A binder for this site on a Bacillus DUF1510 domain-containing protein faces a mixed chemical problem. The surface is built largely from beta strands, with aromatic rings lying among charged side chains and exposed backbone groups. Covering the rings means displacing water from their polar neighbours, which then need new partners.

The target sequence is: MVKTNGNENKEEEKTVSQEKDLQTNPSWKPIGTEQGAKPEMKFKEGTIDWSEMKKAISYAVDVPESQLIFDFIGNNGNNKAYGNVRDKQNNKKYKVNIDWVENQGWKPASVQVVK

The starting design, a helical minibinder of 67 residues, is: SMEEAEALLAEIAALAAGNPEVMDQVRNKREFLKDNPGEISPQEMQQIIDQLRDLLEEVQEEKRRQS

The predicted pose of the binder on its target:
């Protein structure tokens, strides 16, 4: 009595998989900042840079920070950063690019589900 | 280098054995390094090492505050 091959049992999850290239969202907005015109680009836990980068990444993937493992957040060029994160519930991995908007903070640029 | 990153993780783990939050970070970073060995550029590896040194310094500082 098997109806499917399992590829379509969870259509919500399949929708995300169908866009496994870069996903963008035109409704994404900068998350705000306490830093000002430019980020200091400090990749050290406990800094405002780190907390704002985590906030932007969490927003991009629509998963609370407490449910993410931040495997790595790094420099991606002038006023650009990226993160590799995992969802604790389903172990999905994401690569998230974020771009700085002057005086407004990090704005998600793309999300990619990775293997 | 990967060897340097693993040595830093071992040092952090030794100093933070009673801190589950830090030990979770160590475990997660080890998994990341194991799962992505071919996709870590030299520039990215240096960033990882710099971040691990910062974590080690924080753990060392917390120990100094407790003594």
């Amino acid at each position: 009595m098997v109806k499917t091959n399992g590829n379509e049992n969870k259509e919500e999850e399949k929708t995300v998989s169908q866009e496994k290239d870069l996903q963008t969202n035109p409704s994404w907005k900068p998350i705000g900042t306490e830093q000002g015109a430019k980020p200091e680009m400090k990749f050290k836990e406990g800094t405002i840079d780190w907390s704002e980068m985590k906030k932007a990444i969490s927003y991009a993937v629509d998963v609370p920070e407490s449910q993410l493992i931040f495997d790595f957040i790094g420099n991606n060029g002038n006023n650009k950063a990226y993160g590799n994160v995992r969802d604790k519930q389903n172990n999905k991995k994401y690569k998230v690019n974020i771009d700085w908007v002057e005086n407004q903070g990090w704005k998600p640029a793309s999300v990619q589900v990775v293997k | 280098s990967m060897e340097e990153a693993e040595a830093l993780l071992a040092e952090i783990a030794a100093l933070a054995a009673g801190n589950p939050e830090v030990m979770d970070q160590v475990r997660n970073k080890r998994e990341f390094l194991k799962d992505n060995p071919g996709e870590i550029s030299p520039q990215e590896m240096q960033q990882i090492i710099d971040q691990l040194r910062d974590l080690l310094e924080e753990v060392q500082e917390e120990k100094r505050r407790q003594s």

All structures and binding changes here come from computational prediction, with nothing measured at the bench.

The binder meets the target with its second and third helices. From helix 2, N28, K29, E31, F32 and D35 reach the target's strands, while helix 3 contributes E44, Q47, I48, Q51 and D54 to the interface. Each variant makes one or more swaps in the best binder so far, called the reference, and is judged against it.

## Variant 1: E31->Q, Q47->L, D54->T

With E31->Q, Q47->L and D54->T together, predicted affinity decreases sharply. In the reference, binder E31 forms a salt bridge with target R86, and binder D54 rests against target K44. Binder Q47 lies across the target's F72, G74 and N75 and hydrogen bonds to the N75 backbone.

The variant cannot be placed reliably, so its contacts are unknown. Glutamine lacks the charge for the salt bridge and leucine lacks the amide for the backbone bond, so either could contribute. The starting design remains the reference.

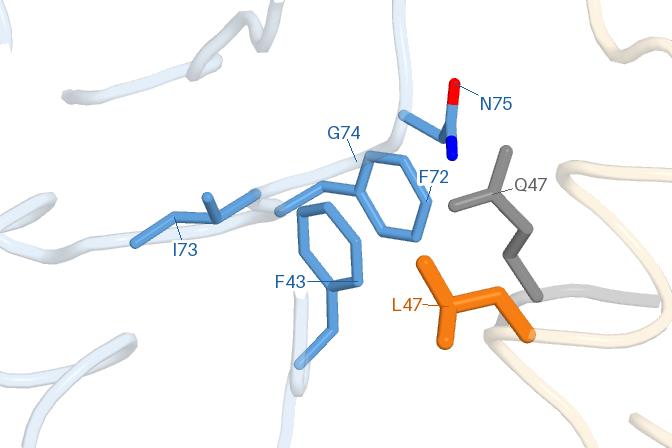
Q47->L near target F72, G74 and N75, with the old side chain in gray, the new one in orange and target residues in blue. Only one of the repeated predictions is pictured each time, with dashes for its possible hydrogen bonds; the text goes by what most predictions agree on, which may be fewer bonds.

## Variant 2: Q25->F, K29->R, E31->Q

The helix 2 swaps Q25->F, K29->R and E31->Q are predicted to be damaging. Beforehand, binder Q25 only grazes target E45, and binder K29 donates a hydrogen bond to the backbone of target D71. Arginine keeps the positive charge but changes the donor's shape, and position 31 again loses the charge that pairs with target R86. With no trustworthy model of this complex, these remain possible causes. The swaps are dropped.

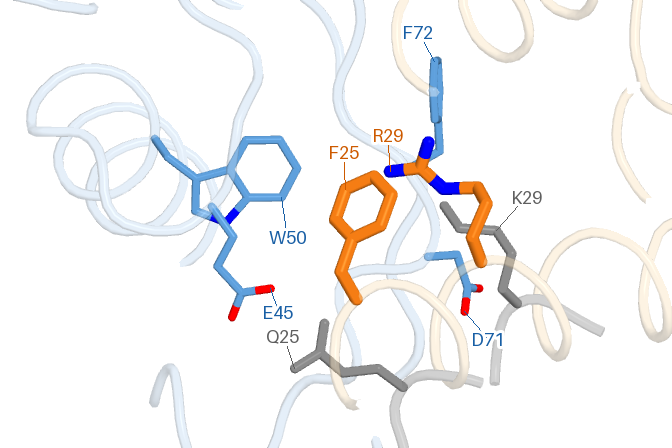
K29->R and Q25->F with target E45, W50, D71 and F72.

## Variant 3: E3->R, E58->D

Predicted affinity increases with E3->R and E58->D. Binder position 3, on helix 1, makes no lasting contact with the target in either form. On helix 3, the shorter acid at position 58 exchanges a faint contact with target E45 for one with target K44.

Moving a negative charge away from a glutamate and toward a lysine is plausibly helpful, but such light contacts explain little, and neither swap is tested alone. Both are carried into the new reference.

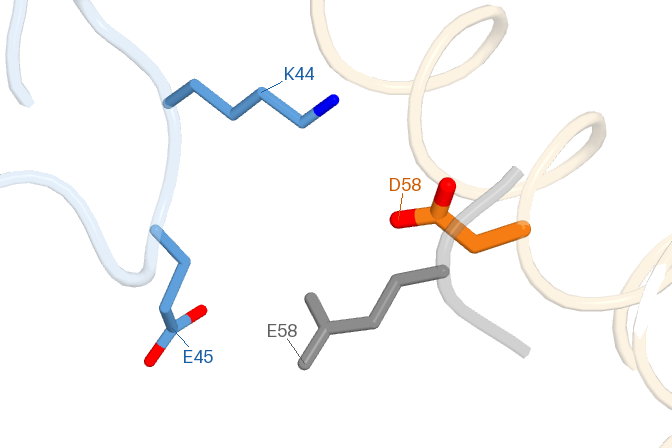
E58->D beside target K44 and E45.

## Variant 4: K29->F, Q43->E

Pairing K29->F with Q43->E lowers predicted affinity. The new phenylalanine settles against target F72, but the lysine's hydrogen bond to the target D71 backbone is gone, and binder Q47 loses its own contact with F72. Binder position 43 stays off the interface. The added aromatic contact seems a poor trade for what it displaces, although the extra negative charge at 43 could also matter. Neither swap is kept.

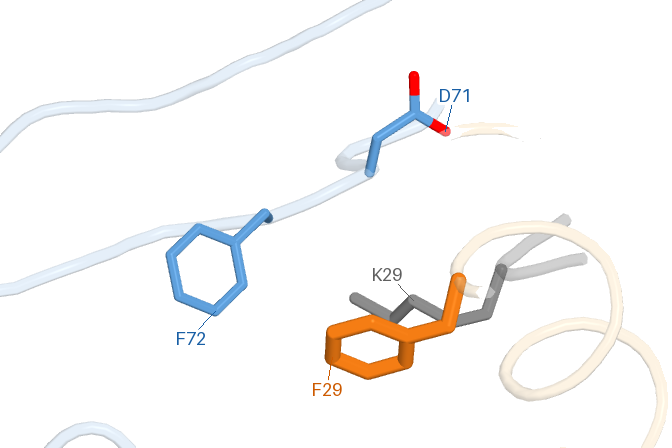
K29->F next to target D71 and F72.

## Variant 5: E31->H, Q51->E

E31->H with Q51->E is predicted to be damaging, so the reference stands. Binder Q51 normally touches target F72 and hydrogen bonds to the backbone of target I73. Glutamate has nearly the same shape, but it cannot donate a hydrogen bond when charged and is costlier to take out of water. Histidine, usually neutral, is also an unlikely substitute in the salt bridge to target R86. Both explanations are inferences, because the variant's position on the target is uncertain.

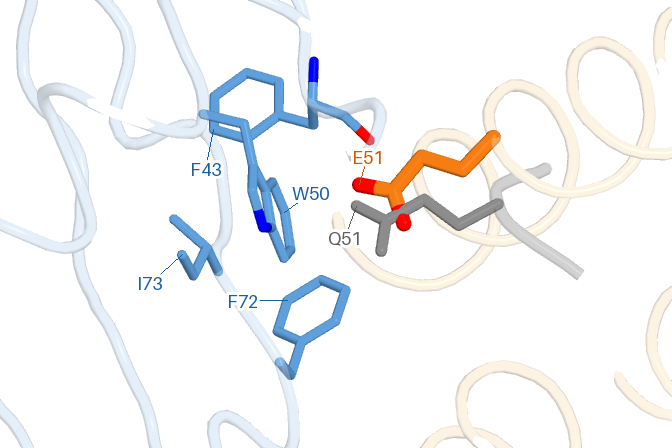
Q51->E among target F43, W50, F72 and I73.

## Variant 6: Q47->T, I48->F

Swapping the helix 3 neighbours, Q47->T and I48->F, brings a large decrease in predicted affinity. Both original side chains lie against target F72. Threonine is probably too short to reproduce glutamine's bond to the target N75 backbone, and phenylalanine may crowd the space that isoleucine fills. No dependable binding geometry emerges to separate these ideas, and the pair is discarded.

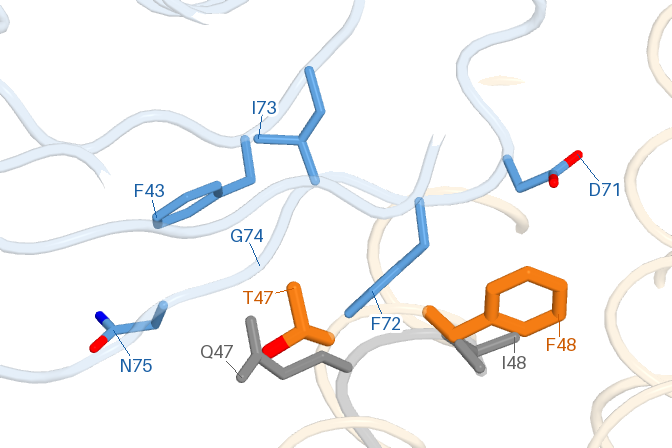
Q47->T and I48->F with target F43 and the stretch from D71 to N75.

## Variant 7: F32->Y

The single swap F32->Y is predicted to be advantageous. The phenylalanine on helix 2 sits against the target's D71, F72 and N84. Tyrosine keeps the ring on D71 and F72 and adds a hydrogen bond to N84, which suggests that its hydroxyl suits the polar rim of this aromatic patch.

The surrounding contacts adjust as well. Binder Q25 closes onto target E45, binder D35 loses its salt bridge with target K93, and binder Q51 comes away from target F72. This variant becomes the reference.

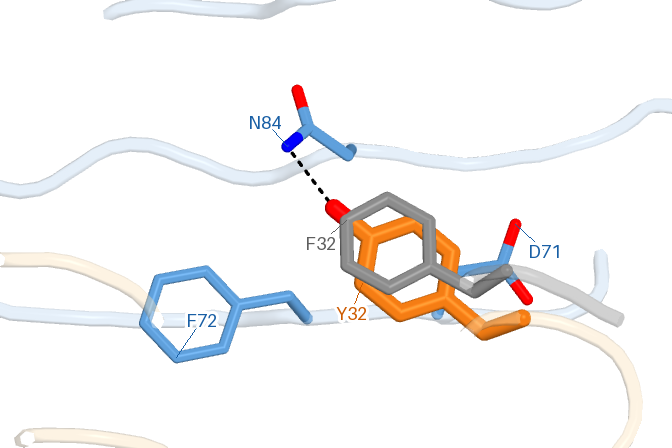
F32->Y with target D71, F72 and N84.

## Variant 8: Q51->M

On its own, Q51->M decreases predicted affinity steeply. The glutamine touches target F43 and hydrogen bonds to the target I73 backbone, whereas methionine leans on target W50 and gives up that bond. Binder Q47 picks up the contacts with F43 and I73. Meanwhile, binder E44 loses its packing against target Y82 and its hydrogen bond to target N84, and binder Q25 parts from target E45.

The spread of these changes suggests that Q51 helps hold the whole binder in register, a job that a greasy side chain of similar length does poorly. Glutamine stays.

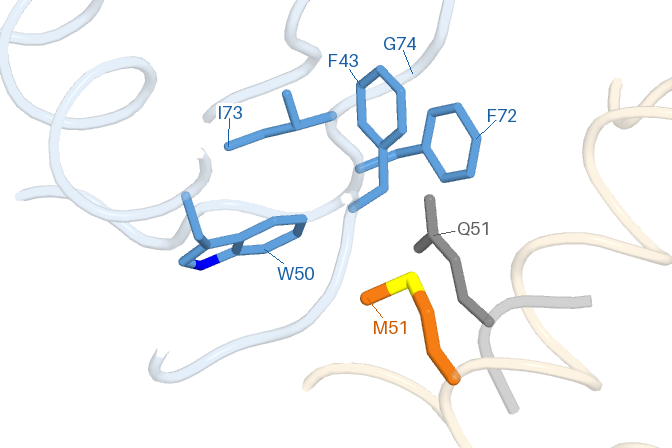
Q51->M among target F43, W50, F72, I73 and G74.

## Variant 9: N28->R, D35->N, E44->Q

Predicted affinity decreases when N28->R, D35->N and E44->Q are combined. Binder position 28 leaves target I69 to form a salt bridge with target E45. Position 35 still only brushes target K93, which gains a hydrogen bond from binder N36.

On helix 3, E44 lies against target F72 and Y82 and hydrogen bonds to target Y82 and N84, but glutamine retains only the F72 contact. The new polar pairings may not repay that loss. The reference is unchanged.

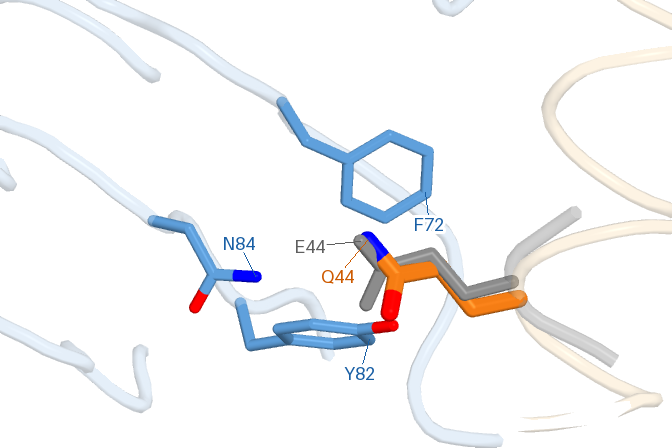
E44->Q with target F72, Y82 and N84.

## Variant 10: A17->P

A17->P is predicted to be tolerated, with essentially no change in affinity. The position lies in a binder loop, and neither alanine nor proline engages the target. Proline restricts the backbone, which this loop apparently accommodates. With no clear gain, the reference keeps alanine.

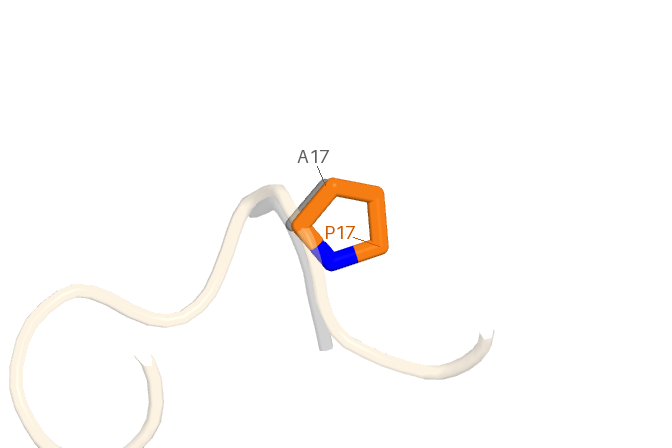
A17->P in the binder, with no target residue close enough to show.

## Variant 11: N28->R, E44->Q, I49->V

The combination of N28->R, E44->Q and I49->V is predicted to be damaging. This time the arginine reaches target E45 while staying in touch with target I69, so a lost I69 contact cannot explain the result. Binder position 49 is off the interface before and after. Binder Q44 again holds only target F72, making the missing bonds to target Y82 and N84 a reasonable suspect. None of the swaps is adopted.

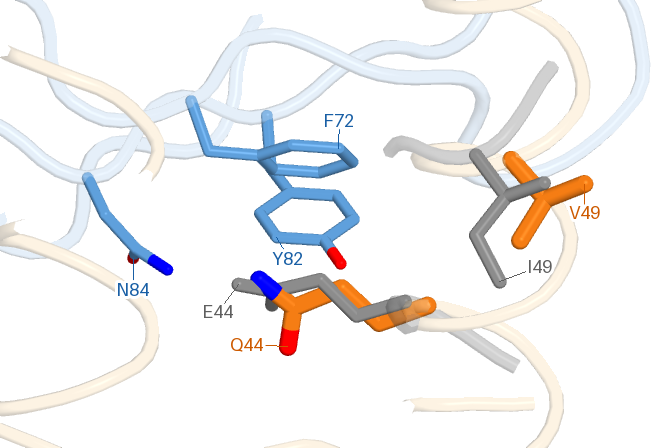
E44->Q and I49->V, shown with target F72, Y82 and N84.

## Variant 12: Y32->W, D35->E, E44->D

Y32->W, D35->E and E44->D together produce a large drop in predicted affinity. Tryptophan still covers target D71, F72 and N84 but makes no hydrogen bond to N84. The shorter acid at binder position 44 keeps its hold on target Y82 while losing F72 and N84.

There are gains, as binder E35 forms a salt bridge with target K93 and binder Q51 returns to target F72. These apparently count for less than the fit around N84, a reminder that swaps within a chemical family still change reach and shape. The variant is set aside.

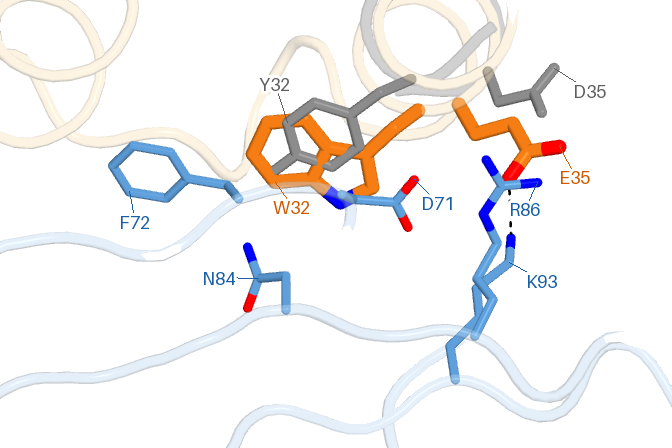
Y32->W and D35->E with target D71, F72, N84, R86 and K93.

## Variant 13: K29->L, Q51->L, D58->S

The set K29->L, Q51->L and D58->S is predicted to be severely damaging and is not kept. In the reference, binder K29 and Q51 bond to the backbone of target D71 and I73, respectively, and binder D58 by now forms a salt bridge with target K44. Leucine side chains cannot hydrogen bond, and serine has no charge. The variant finds no well-defined placement, which would fit the loss of polar anchors on both helices.

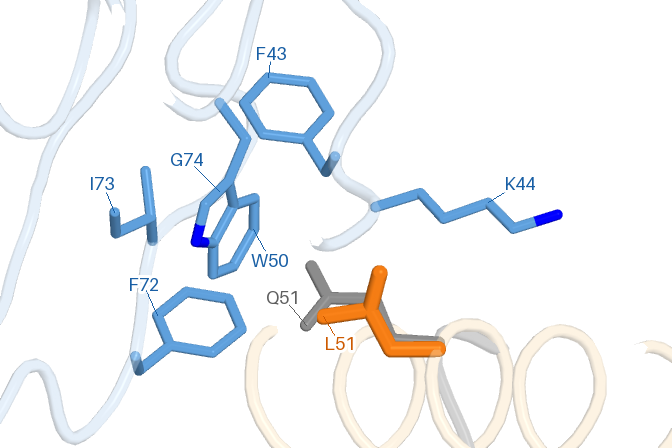
Q51->L, overlaid on the reference pose, near target F43, W50, F72 and I73.

## Variant 14: D35->N

D35->N alone leaves predicted affinity about where it was. Acid and amide both make only glancing contact with target K93, so the charge here appears dispensable, and this swap is unlikely to explain variant 9. Binder E44 also loses its hydrogen bond to target N84, suggesting that this bond by itself is not decisive. The reference retains D35.

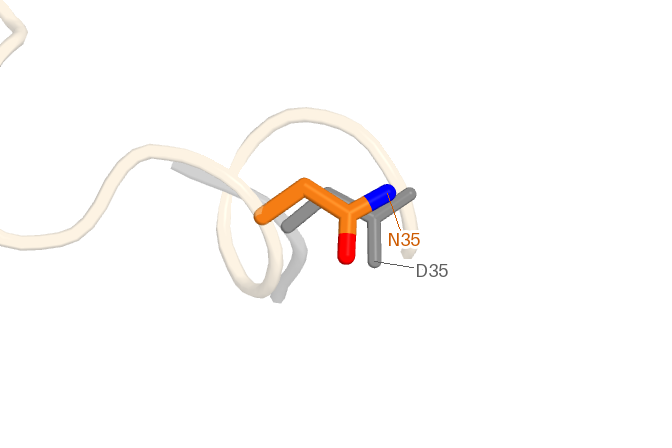
D35->N in the binder, with no target residue near enough to draw.

## Variant 15: A17->P, P42->S, D50->Q

With A17->P, P42->S and D50->Q, predicted affinity increases. None of these positions has a stable target contact before or after, so the contacts do not explain the gain. A17->P was neutral alone, which points to the helix 3 swaps or to the combination, perhaps acting through helix geometry or overall charge. All three pass into the new reference.

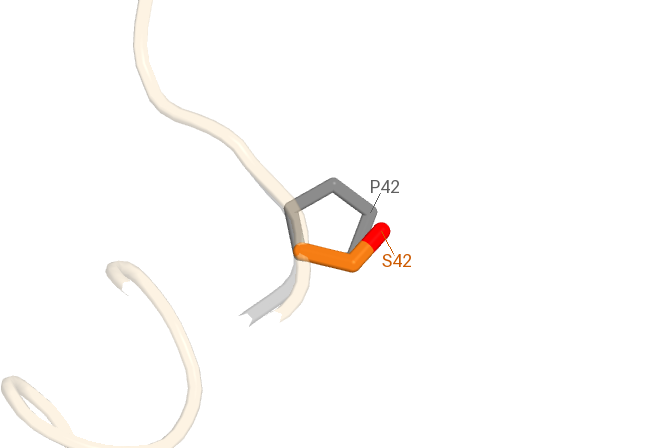
P42->S in the binder, with no target residue within drawing distance.

## Variant 16: N28->Q, Q51->M

Predicted affinity falls substantially with N28->Q and Q51->M. In the reference, binder N28 rests on target I69 and binder Q51 bonds to the target I73 backbone. The variant's modelled complex is too uncertain to read. Methionine at 51 was already very costly alone, so it is the likelier cause, and the effect of the longer amide at 28 is unresolved. Both swaps are rejected.

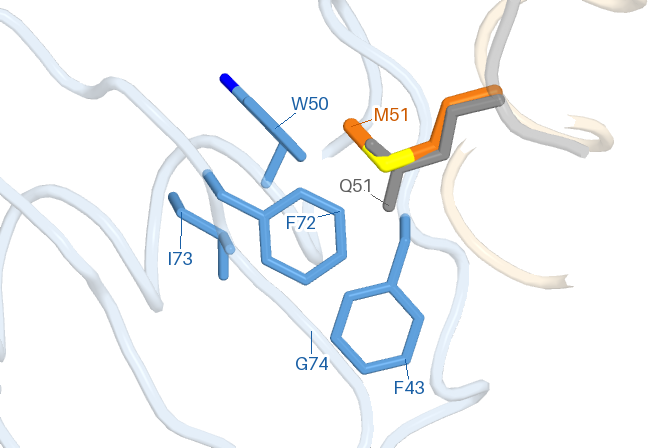
Q51->M beside target F43, W50 and the stretch from F72 to G74.

## Variant 17: D24->S, D35->N, E44->Q

Removing acids through D24->S, D35->N and E44->Q is predicted to be damaging. Binder position 24 has no persistent target contact either way, and position 35 merely loses its light touch on target K93. Binder Q44 once more keeps target F72 while letting go of target Y82 and N84. The decrease now appears without N28->R, and D35->N was tolerated alone, so the case against E44->Q grows. The reference holds.

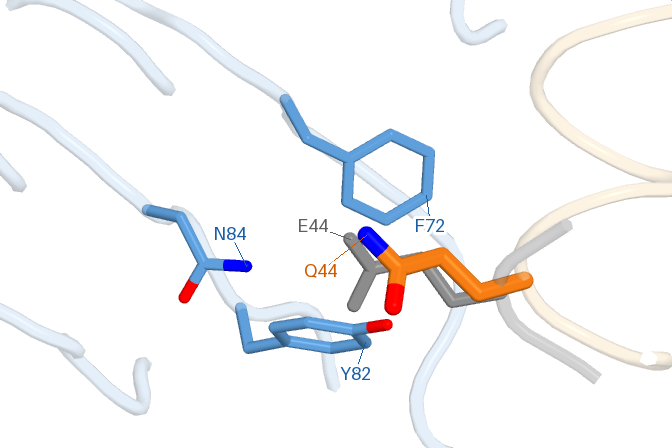
E44->Q facing target F72, Y82 and N84.

## Variant 18: K29->F, Y32->N, Q51->F

K29->F, Y32->N and Q51->F together decrease predicted affinity by a wide margin. The phenylalanines replace the side chains that bond to the backbone of target D71 and I73, and asparagine removes the ring that covers target D71, F72 and N84. No reliable arrangement is predicted, but rings added elsewhere seem unable to make up for these losses. The swaps are left behind.

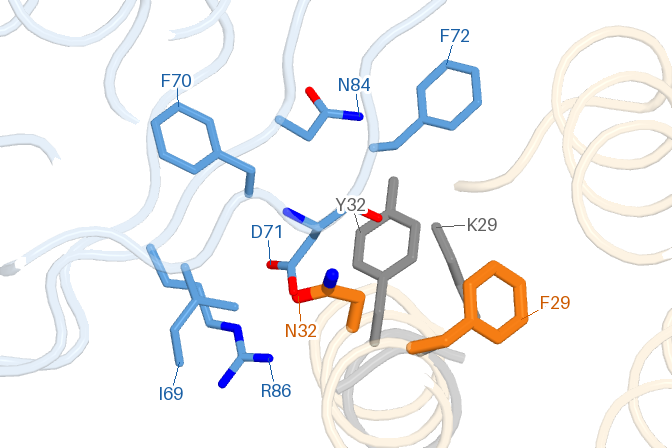
Y32->N and K29->F, overlaid on the reference pose, near target I69, D71, F72, N84 and R86.

## Variant 19: N28->R, E44->Q, K63->L

Combining N28->R, E44->Q and K63->L lowers predicted affinity. Binder R28 trades target I69 for a salt bridge with target E45, and binder position 63 remains clear of the target. Binder N36 gains a hydrogen bond to target K93, and binder Q51 gains contact with target F43.

Against this, binder Q44 loses target Y82 and N84, and binder Y32 no longer packs against N84. Every variant carrying E44->Q shows the same loss at position 44 and a lower predicted affinity, although the swap is never isolated. The reference stays as it is.

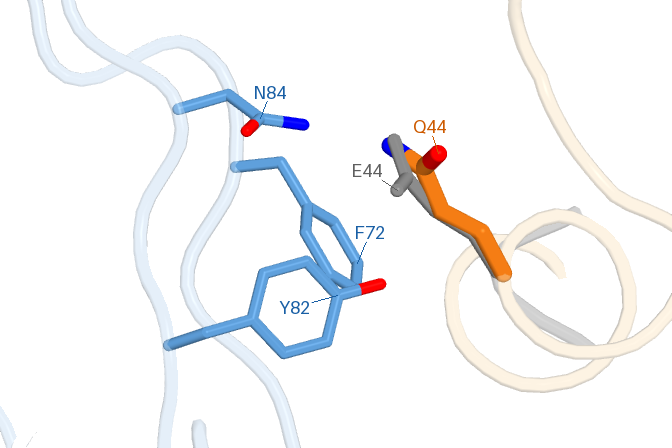
E44->Q alongside target F72, Y82 and N84.

## What this target wants

The best design is variant 15, which carries E3->R, A17->P, F32->Y, P42->S, D50->Q and E58->D. Its predicted affinity is far above that of the start, and its interface is modelled with confidence.

Its sequence is: SMREAEALLAEIAALAPGNPEVMDQVRNKREYLKDNPGEISSQEMQQIIQQLRDLLEDVQEEKRRQS

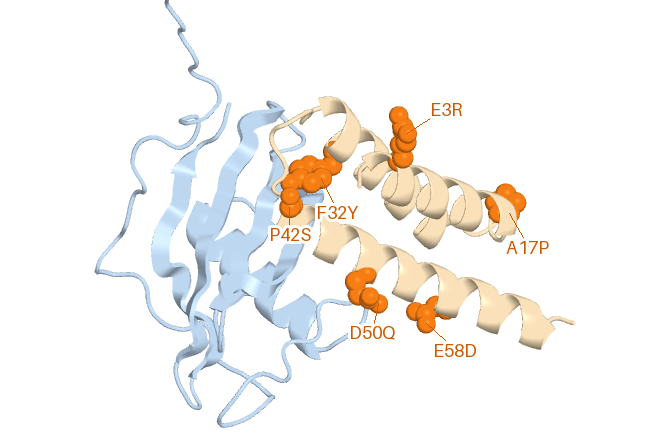
The final complex, with the target in pale blue, the binder in pale orange and side chains that differ from the start as orange spheres.

The predictions favor a binder that surrounds target F72 while satisfying the polar groups around it. Binder Y32, E44, Q47 and I48 all lie against that ring. At position 32 the preferred side chain is tyrosine, which combines aromatic packing with a hydrogen bond to target N84 and is the only gain traced to a single swap. At 44 the evidence leans toward glutamate, which reaches target F72, Y82 and N84 together.

They also favor side chains that hydrogen bond to the target's backbone: binder K29 to D71, Q47 to N75 and, with the most direct support, Q51 to I73. Around the edge, binder Q25 and N28 rest on target E45 and I69, and acids at binder positions 31 and 58 pair with target R86 and K44, though their individual value is untested. The charge at binder position 35 appears optional.

The swaps to avoid, on these predictions, are hydrophobic replacements for the backbone-binding residues, above all Q51. Variants that neutralize E31, neutralize or shorten E44, or enlarge position 48 to phenylalanine or 32 to tryptophan also fare poorly, always in combination with other swaps. Extra salt bridges at the rim do not rescue any variant that disturbs the contacts around target F72.